The target is the acyl carrier protein from an Anaerolineae bacterium.

Target sequence: MHISVPTTPFSLNQIVLWLTKVIAKEQQVAFSQIDSEAPFAELGLDSMSAVTLSGDLGTALNIELPPTLFWDCPNIVALARYLSEAVGVRTLQPH

Starting minibinder: SNYNRRYLRQLREDLARLKRALVEGKDIIKKLERKIRRAEEAGESEEVIAEIKAKKAEKDKAYEHMKEDIAAAKEAVAEQERIVAEEEAAQ

All structures and binding outcomes here were computed, not measured.

The first variant was K59M. Lys59, on the binder's second helix, formed a salt bridge with target Asp46, hydrogen-bonded to target Ser49 and lay against target Met48. The prediction was that recognition of the target would deteriorate should this edit be made. No reliable bound structure emerged. Methionine keeps a long, greasy chain but lacks the charged amine, so losing the two polar contacts was the likely cause.

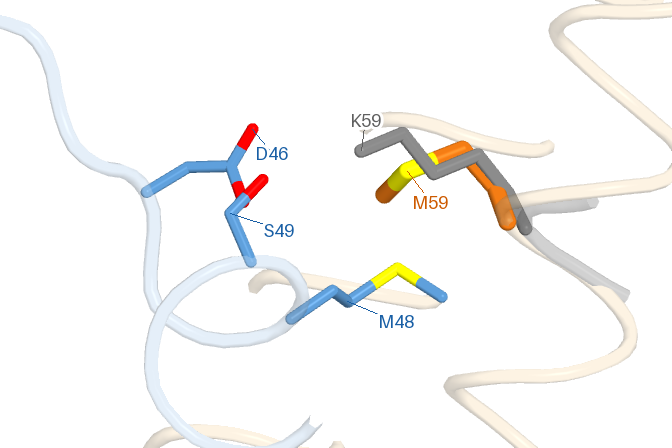
K59M laid onto the earlier design's pose, with the old side chain in gray, the new one in orange and target Asp46, Met48 and Ser49 in blue. Each close-up shows one of several predicted models, with close polar atoms joined by dashes; only those that persist from model to model count as bonds in the text.

K59D reversed the charge of the same lysine. It left the predicted hold on the target looser than that of the parent (the best design so far, here still the starting one). The binder could not be placed with confidence. A short, acidic side chain would probably be repelled by target Asp46 and cover less of target Met48.

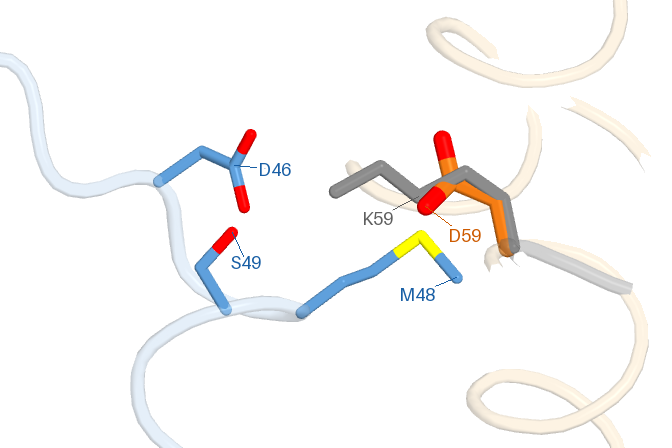
K59D overlaid on the parent's pose, beside target Asp46, Met48 and Ser49.

I29D+A62M changed two binder residues that only grazed the target: Ile29 on the first helix, near target Met48, and Ala62 on the second, near target Met48 and Thr52. The model said the pair weakened the interface, and it offered no dependable pose. A charge near a hydrophobic side chain or extra bulk in a tight space could each have been responsible.

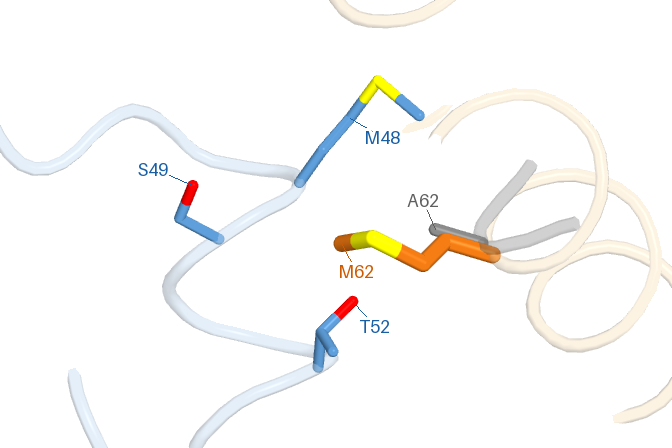
A62M overlaid on the parent's pose, with target Met48, Ser49 and Thr52.

K59Q+D69Y replaced the lysine paired with target Asp46, along with binder Asp69, which rested on target Pro67. For this variant, predicted binding deteriorated. Its placement was uncertain. Glutamine can hydrogen-bond but cannot form a salt bridge, which fit the earlier Lys59 results, although the tyrosine's share could not be separated out.

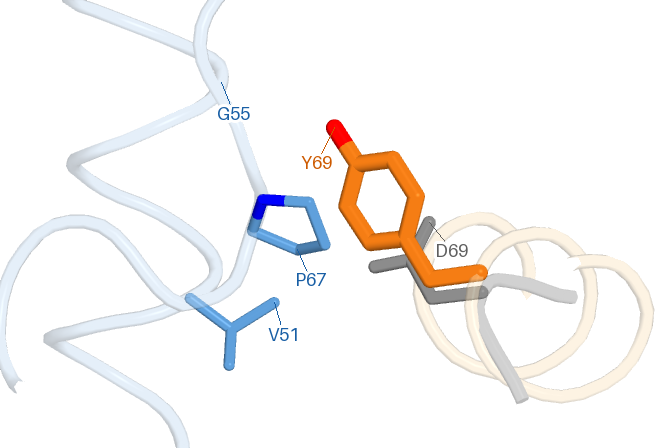
D69Y with target Val51, Gly55 and Pro67.

R17K swapped one basic residue for another on the first helix, where Arg17 leaned on target Trp71. With this edit, modelled binding held about steady, and the parent stayed. Lys17 also reached Trp71, suggesting that either long, positive side chain could lie against that aromatic ring.

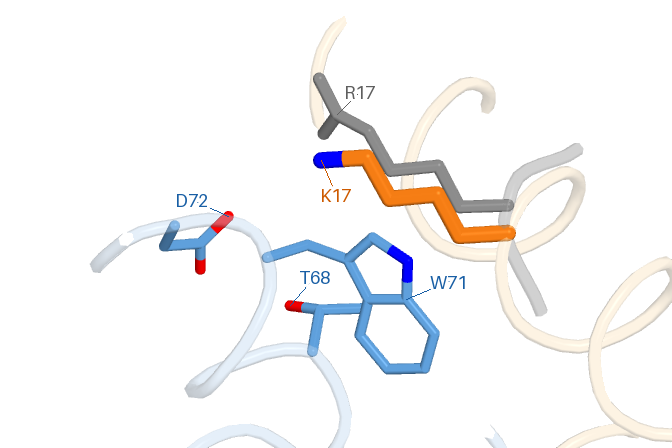
R17K with target Thr68, Trp71 and Asp72.

D69H changed only the second-helix aspartate that touched target Pro67. Recognition of the target was expected to improve with this edit, and the variant became the parent. His69 kept the proline contact and added one with target Val51. A largely neutral ring probably suited these nonpolar residues better than a carboxylate, which is costly to pull away from water.

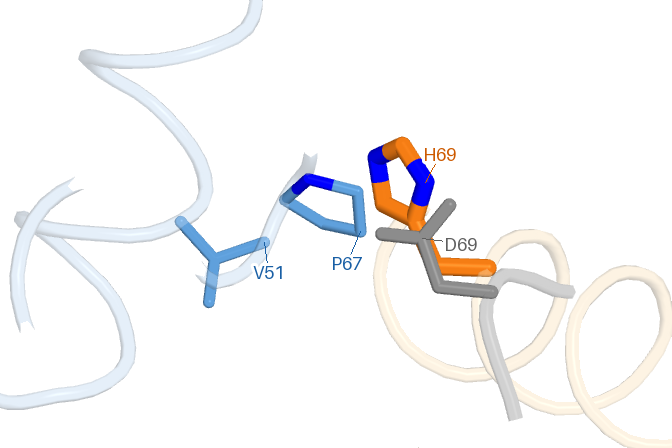
D69H with target Val51 and Pro67.

L18M+I28V altered two hydrophobic residues on the first helix. Leu18 sat against target Pro67 and Thr68, and Ile28 against target Asp46 and Met48. The edits left the computed hold far looser than the parent's. There was no trustworthy pose to inspect. Methionine is more flexible than leucine and valine is shorter than isoleucine, so either might have spoiled a close fit despite looking conservative.

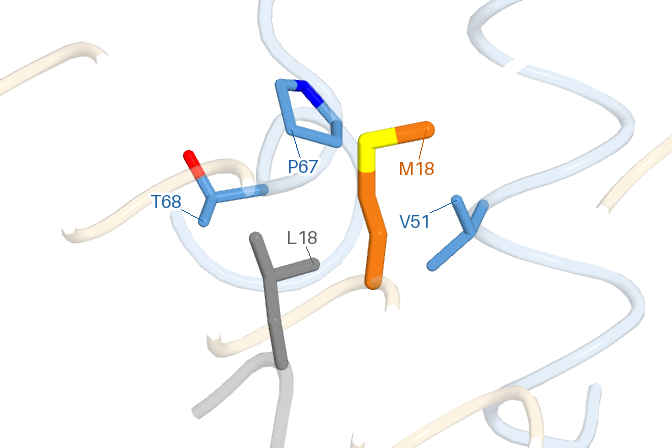
L18M with target Val51, Pro67 and Thr68.

M66I put a branched side chain on the second helix, where Met66 contacted target Met48 and Val51. According to the model it strengthened the interface, so it was carried forward. Ile66 touched the same two residues, while binder Ala21 gained contact with target Ser47 and binder His69 lost target Val51. A small change in how the helices were seated may have helped, but the contacts gave no clear explanation.

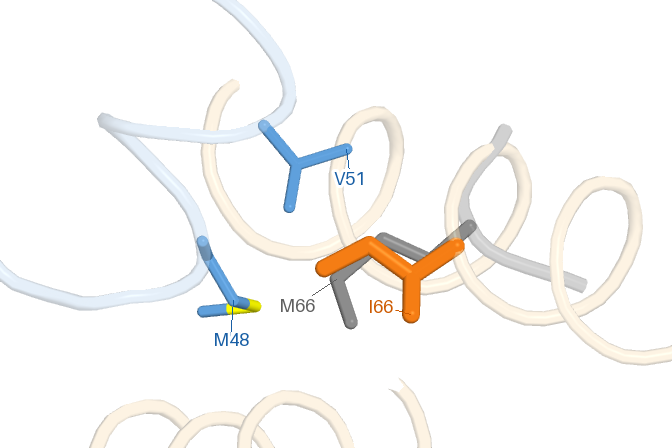
M66I with target Met48 and Val51.

G25A added a methyl group on the first helix, where Gly25 just brushed target Met48. For this variant, predicted binding deteriorated sharply. Ala25 did pack against Met48, but binder Arg17 lost the salt bridge it made with target Asp72 in the parent. Binder Leu18 and Ile28 also came away from target Thr68 and Asp46, respectively. Binder Glu24 gained a hydrogen bond to the backbone of target Ser47 but approached the like-charged Asp46. In this parent, the methyl seemed to push the helix out of position.

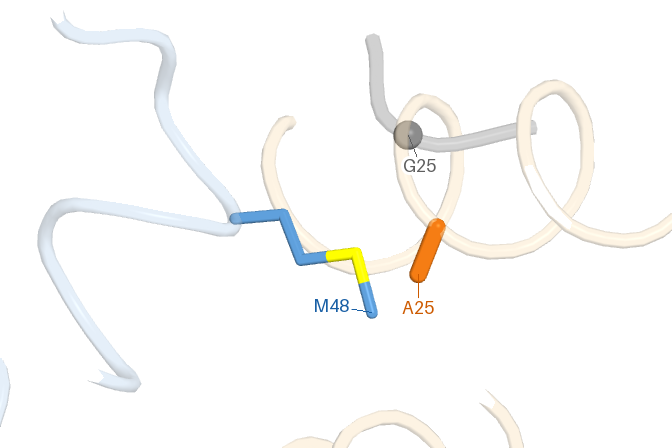
G25A with target Met48.

Next came R17K+I29L+I66M. Arg17 engaged target Trp71 and Asp72, Ile29 had no consistent target contact, and Ile66 touched target Met48 and Val51. With these edits, modelled binding weakened greatly. Lys17 kept Trp71 but not the salt bridge, Leu29 found no partner, and Met66 touched what isoleucine had. Binder Ala21 also lost target Ser47. Both lost contacts may have mattered, though this comparison could not single out an edit.

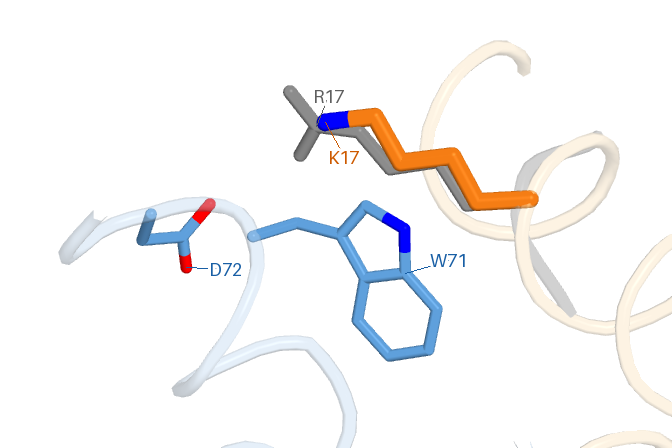
R17K with target Trp71 and Asp72.

D14Y+G25V enlarged two first-helix residues: Asp14, which lay on target Thr68, and Gly25, at the edge of target Met48. Should both be made, the model predicted, recognition would deteriorate severely. No convincing complex was found. Since alanine at position 25 had already fared badly in this parent, crowding by valine was plausible, while the tyrosine's effect remained unknown.

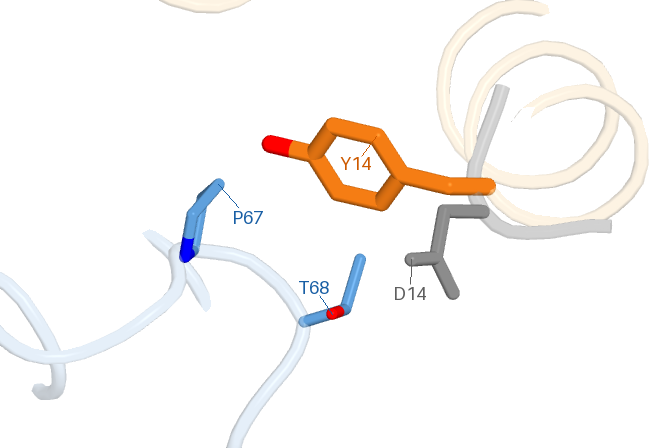
D14Y overlaid on the parent's pose, with target Pro67 and Thr68.

R17K+I66M again changed the arginine on target Trp71 and Asp72 and the isoleucine on target Met48 and Val51. It left the predicted hold looser than the parent's. Both new residues kept the packing contacts, and binder His69 regained target Val51, but the salt bridge was again missing, a possible cause. The drop was smaller than with I29L included, implying that Leu29 had been a liability in that setting.

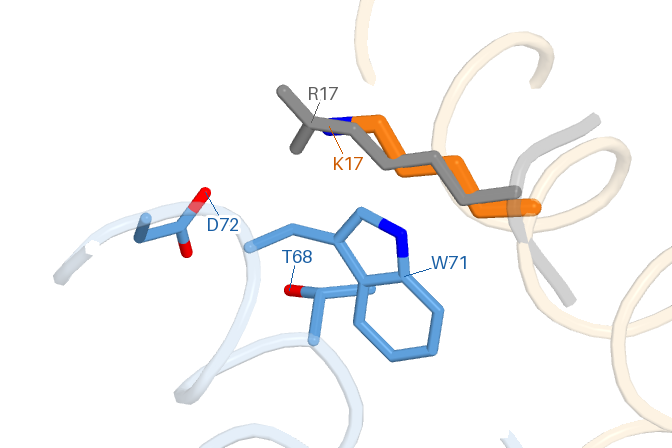
R17K beside target Thr68, Trp71 and Asp72.

R17Y+E24D+I66V edited those same two positions and shortened Glu24, which hydrogen-bonded to target Ser47. The model said the combination weakened the interface. Tyr17 lay on target Pro67 and Thr68 instead of Trp71 and Asp72, Asp24 scarcely reached Ser47, and Val66 kept target Met48 and Val51. Binder His65 and His69 picked up target Thr52 and Val51, respectively, but binder Asp14 and Leu18 lost Thr68, and binder Ile28 lost Met48. Gains along the second helix apparently did not repay the losses along the first.

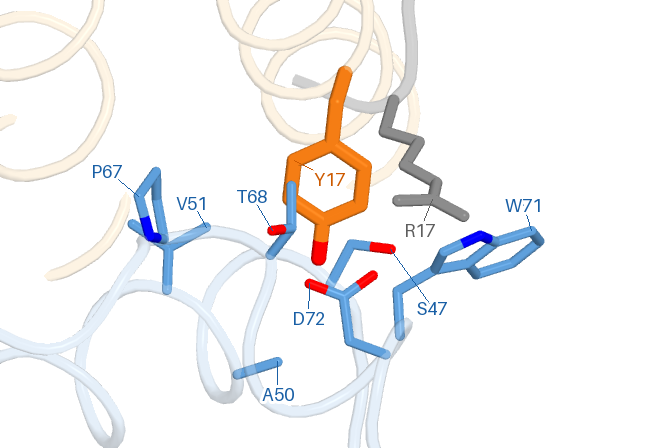
R17Y among target residues including Pro67, Thr68, Trp71 and Asp72.

In Q10E+A21G+H69F, Gln10 had no lasting target contact, Ala21 sat against target Ser47 and Trp71, and His69 rested on target Pro67. For this variant, computed binding deteriorated a great deal. With three edits and no credible pose, the cause could not be identified.

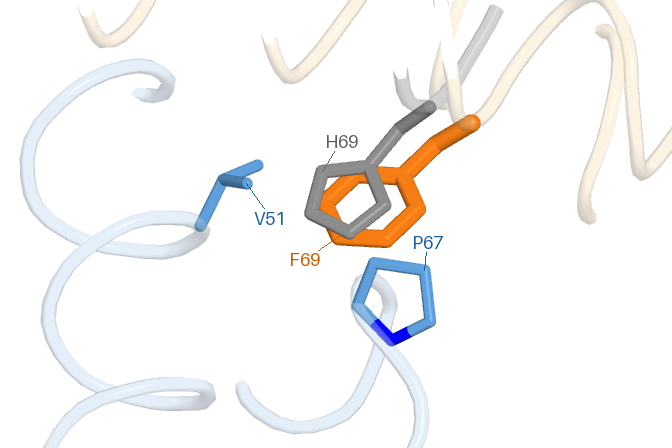
H69F with target Val51 and Pro67.

A21G+I66M removed the methyl that touched target Ser47 and Trp71, and restored methionine over target Met48 and Val51. With this pair, predicted binding improved, giving a new parent. Gly21 only skimmed Ser47 and Met48, while Met66 now reached Ser47 as well. Binder Glu24 bonded to the Ser47 backbone, binder His69 regained Val51, and binder Leu18 traded target Thr68 for Trp71. Methionine had been inferior to isoleucine while Ala21 was present, so the glycine probably made the difference, perhaps by letting the helix settle closer.

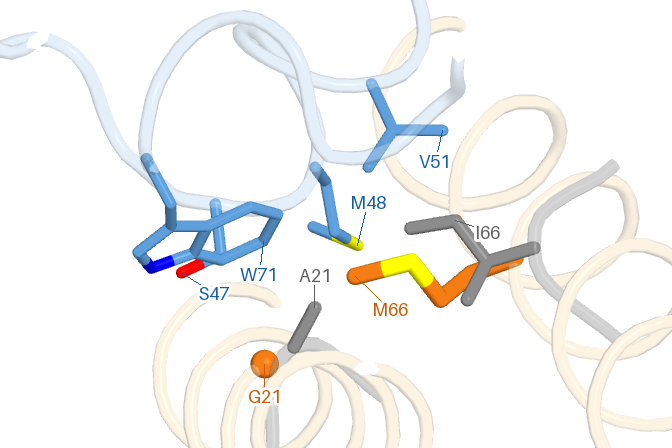
A21G+I66M with target Ser47, Met48, Val51 and Trp71.

R17K+G25A+I29L followed. Arg17 contacted target Trp71 and Asp72, Gly25 lightly touched target Met48, and Ile29 had no stable partner on the target. Recognition was predicted to improve with these edits, and all three were carried forward. Lys17 kept Trp71 and the Asp72 salt bridge and added target Thr68, while Ala25 and Leu29 both packed against Met48. The backbone of binder Gly21 hydrogen-bonded to target Ser47, and binder Leu18 moved from Trp71 to target Pro67 and Thr68. Binder Glu24 kept only its bond to the Ser47 backbone, and binder Tyr63 left Met48.

Each of these edits had appeared in a much poorer variant of the parent carrying Ala21 and Ile66. The likeliest reading was that Gly21 and Met66 had reseated the binder enough to accommodate them.

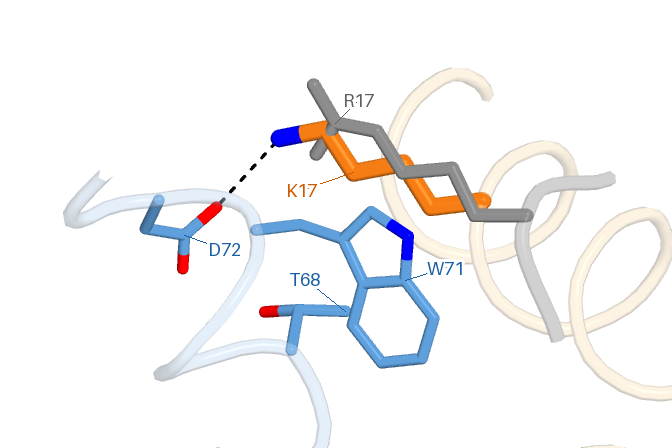
R17K near target Thr68, Trp71 and Asp72.

R6E+K61P changed one residue on each binder helix, neither in regular contact with the target. It left the modelled hold about as it was, and the parent was retained. Binder Lys59 lost its hydrogen bond to target Ser49, but neither new residue engaged the target, which probably explained the lack of effect.

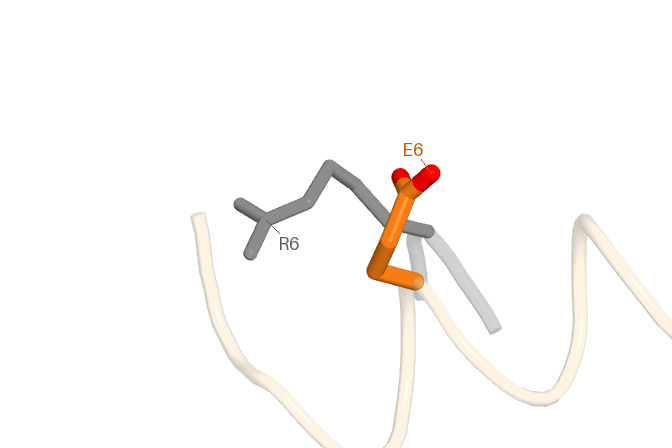
R6E, with no target residue close enough to draw.

K59M was then made in the current parent, where Lys59 still contacted target Asp46, Met48 and Ser49. The model said it weakened the interface drastically. Again no reliable pose emerged. The packing added elsewhere had apparently not made the lysine's charge dispensable.

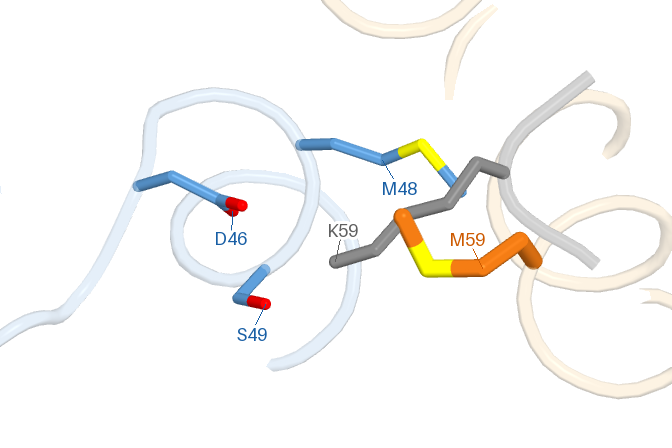
K59M with target Asp46, Met48 and Ser49.

K61P alone replaced a second-helix lysine that made no sustained target contact. For this variant, predicted binding persisted essentially unchanged, and the edit was not kept. Pro61 stayed clear of the target, and binder Lys59 again lost its bond to target Ser49, suggesting that this bond mattered less than the salt bridge. Proline usually strains a helix, so the result was no assurance about folding.

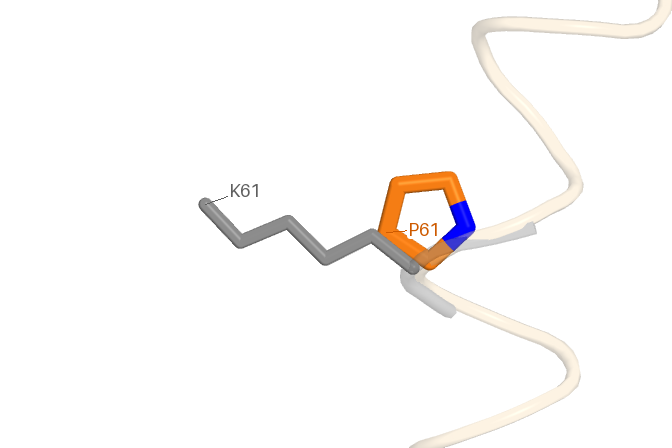
K61P, with no target residue near enough to show.

The best design overall was the parent that resulted from R17K+G25A+I29L. Relative to the start it carried R17K+A21G+G25A+I29L+D69H, with position 66 back at methionine. It was predicted to bind far better than the starting design, through a confidently modelled interface.

Final sequence: SNYNRRYLRQLREDLAKLKRGLVEAKDILKKLERKIRRAEEAGESEEVIAEIKAKKAEKDKAYEHMKEHIAAAKEAVAEQERIVAEEEAAQ

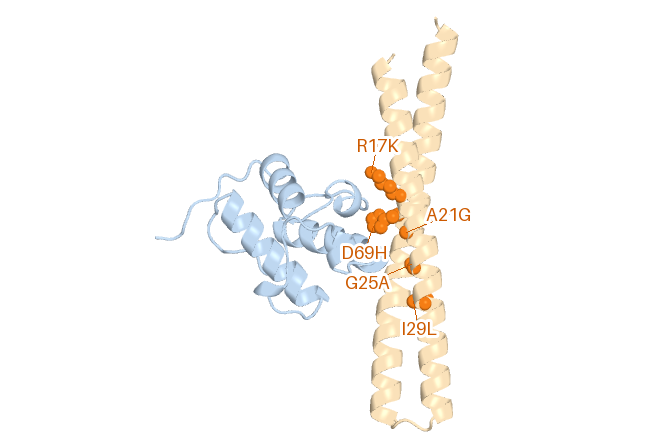
The whole final complex, with the target in pale blue, the binder in pale orange and side chains that differ from the start as orange spheres.

For this target, the predictions favored a hydrophobic cradle around its Met48, built from binder Ala25, Ile28, Leu29, Ala62 and Met66, with a positive side chain facing each of two target aspartates. Binder Lys59 against target Asp46 was the clearest requirement, since every variant that replaced it fared worse. Binder position 17 suited lysine or arginine, ideally placed to lie on target Trp71 and also pair with target Asp72.

Around target Pro67 and Thr68, the model favored keeping binder Leu18 and using histidine over aspartate at position 69. Facing target Ser47, it favored glycine at binder position 21 and a glutamate at 24, long enough to hydrogen-bond.

The predictions argued against neutral or acidic residues at binder position 59, and against Ala25 or Leu29 without Gly21 and Met66 in place. Variants that shortened binder Glu24 or Ile28, or put tyrosine at 14 or 17, also did worse, although those edits were only tested alongside others. The preferred side chain often depended on its neighbors, so an edit rejected in one parent could be worth retesting after the nearby packing changed.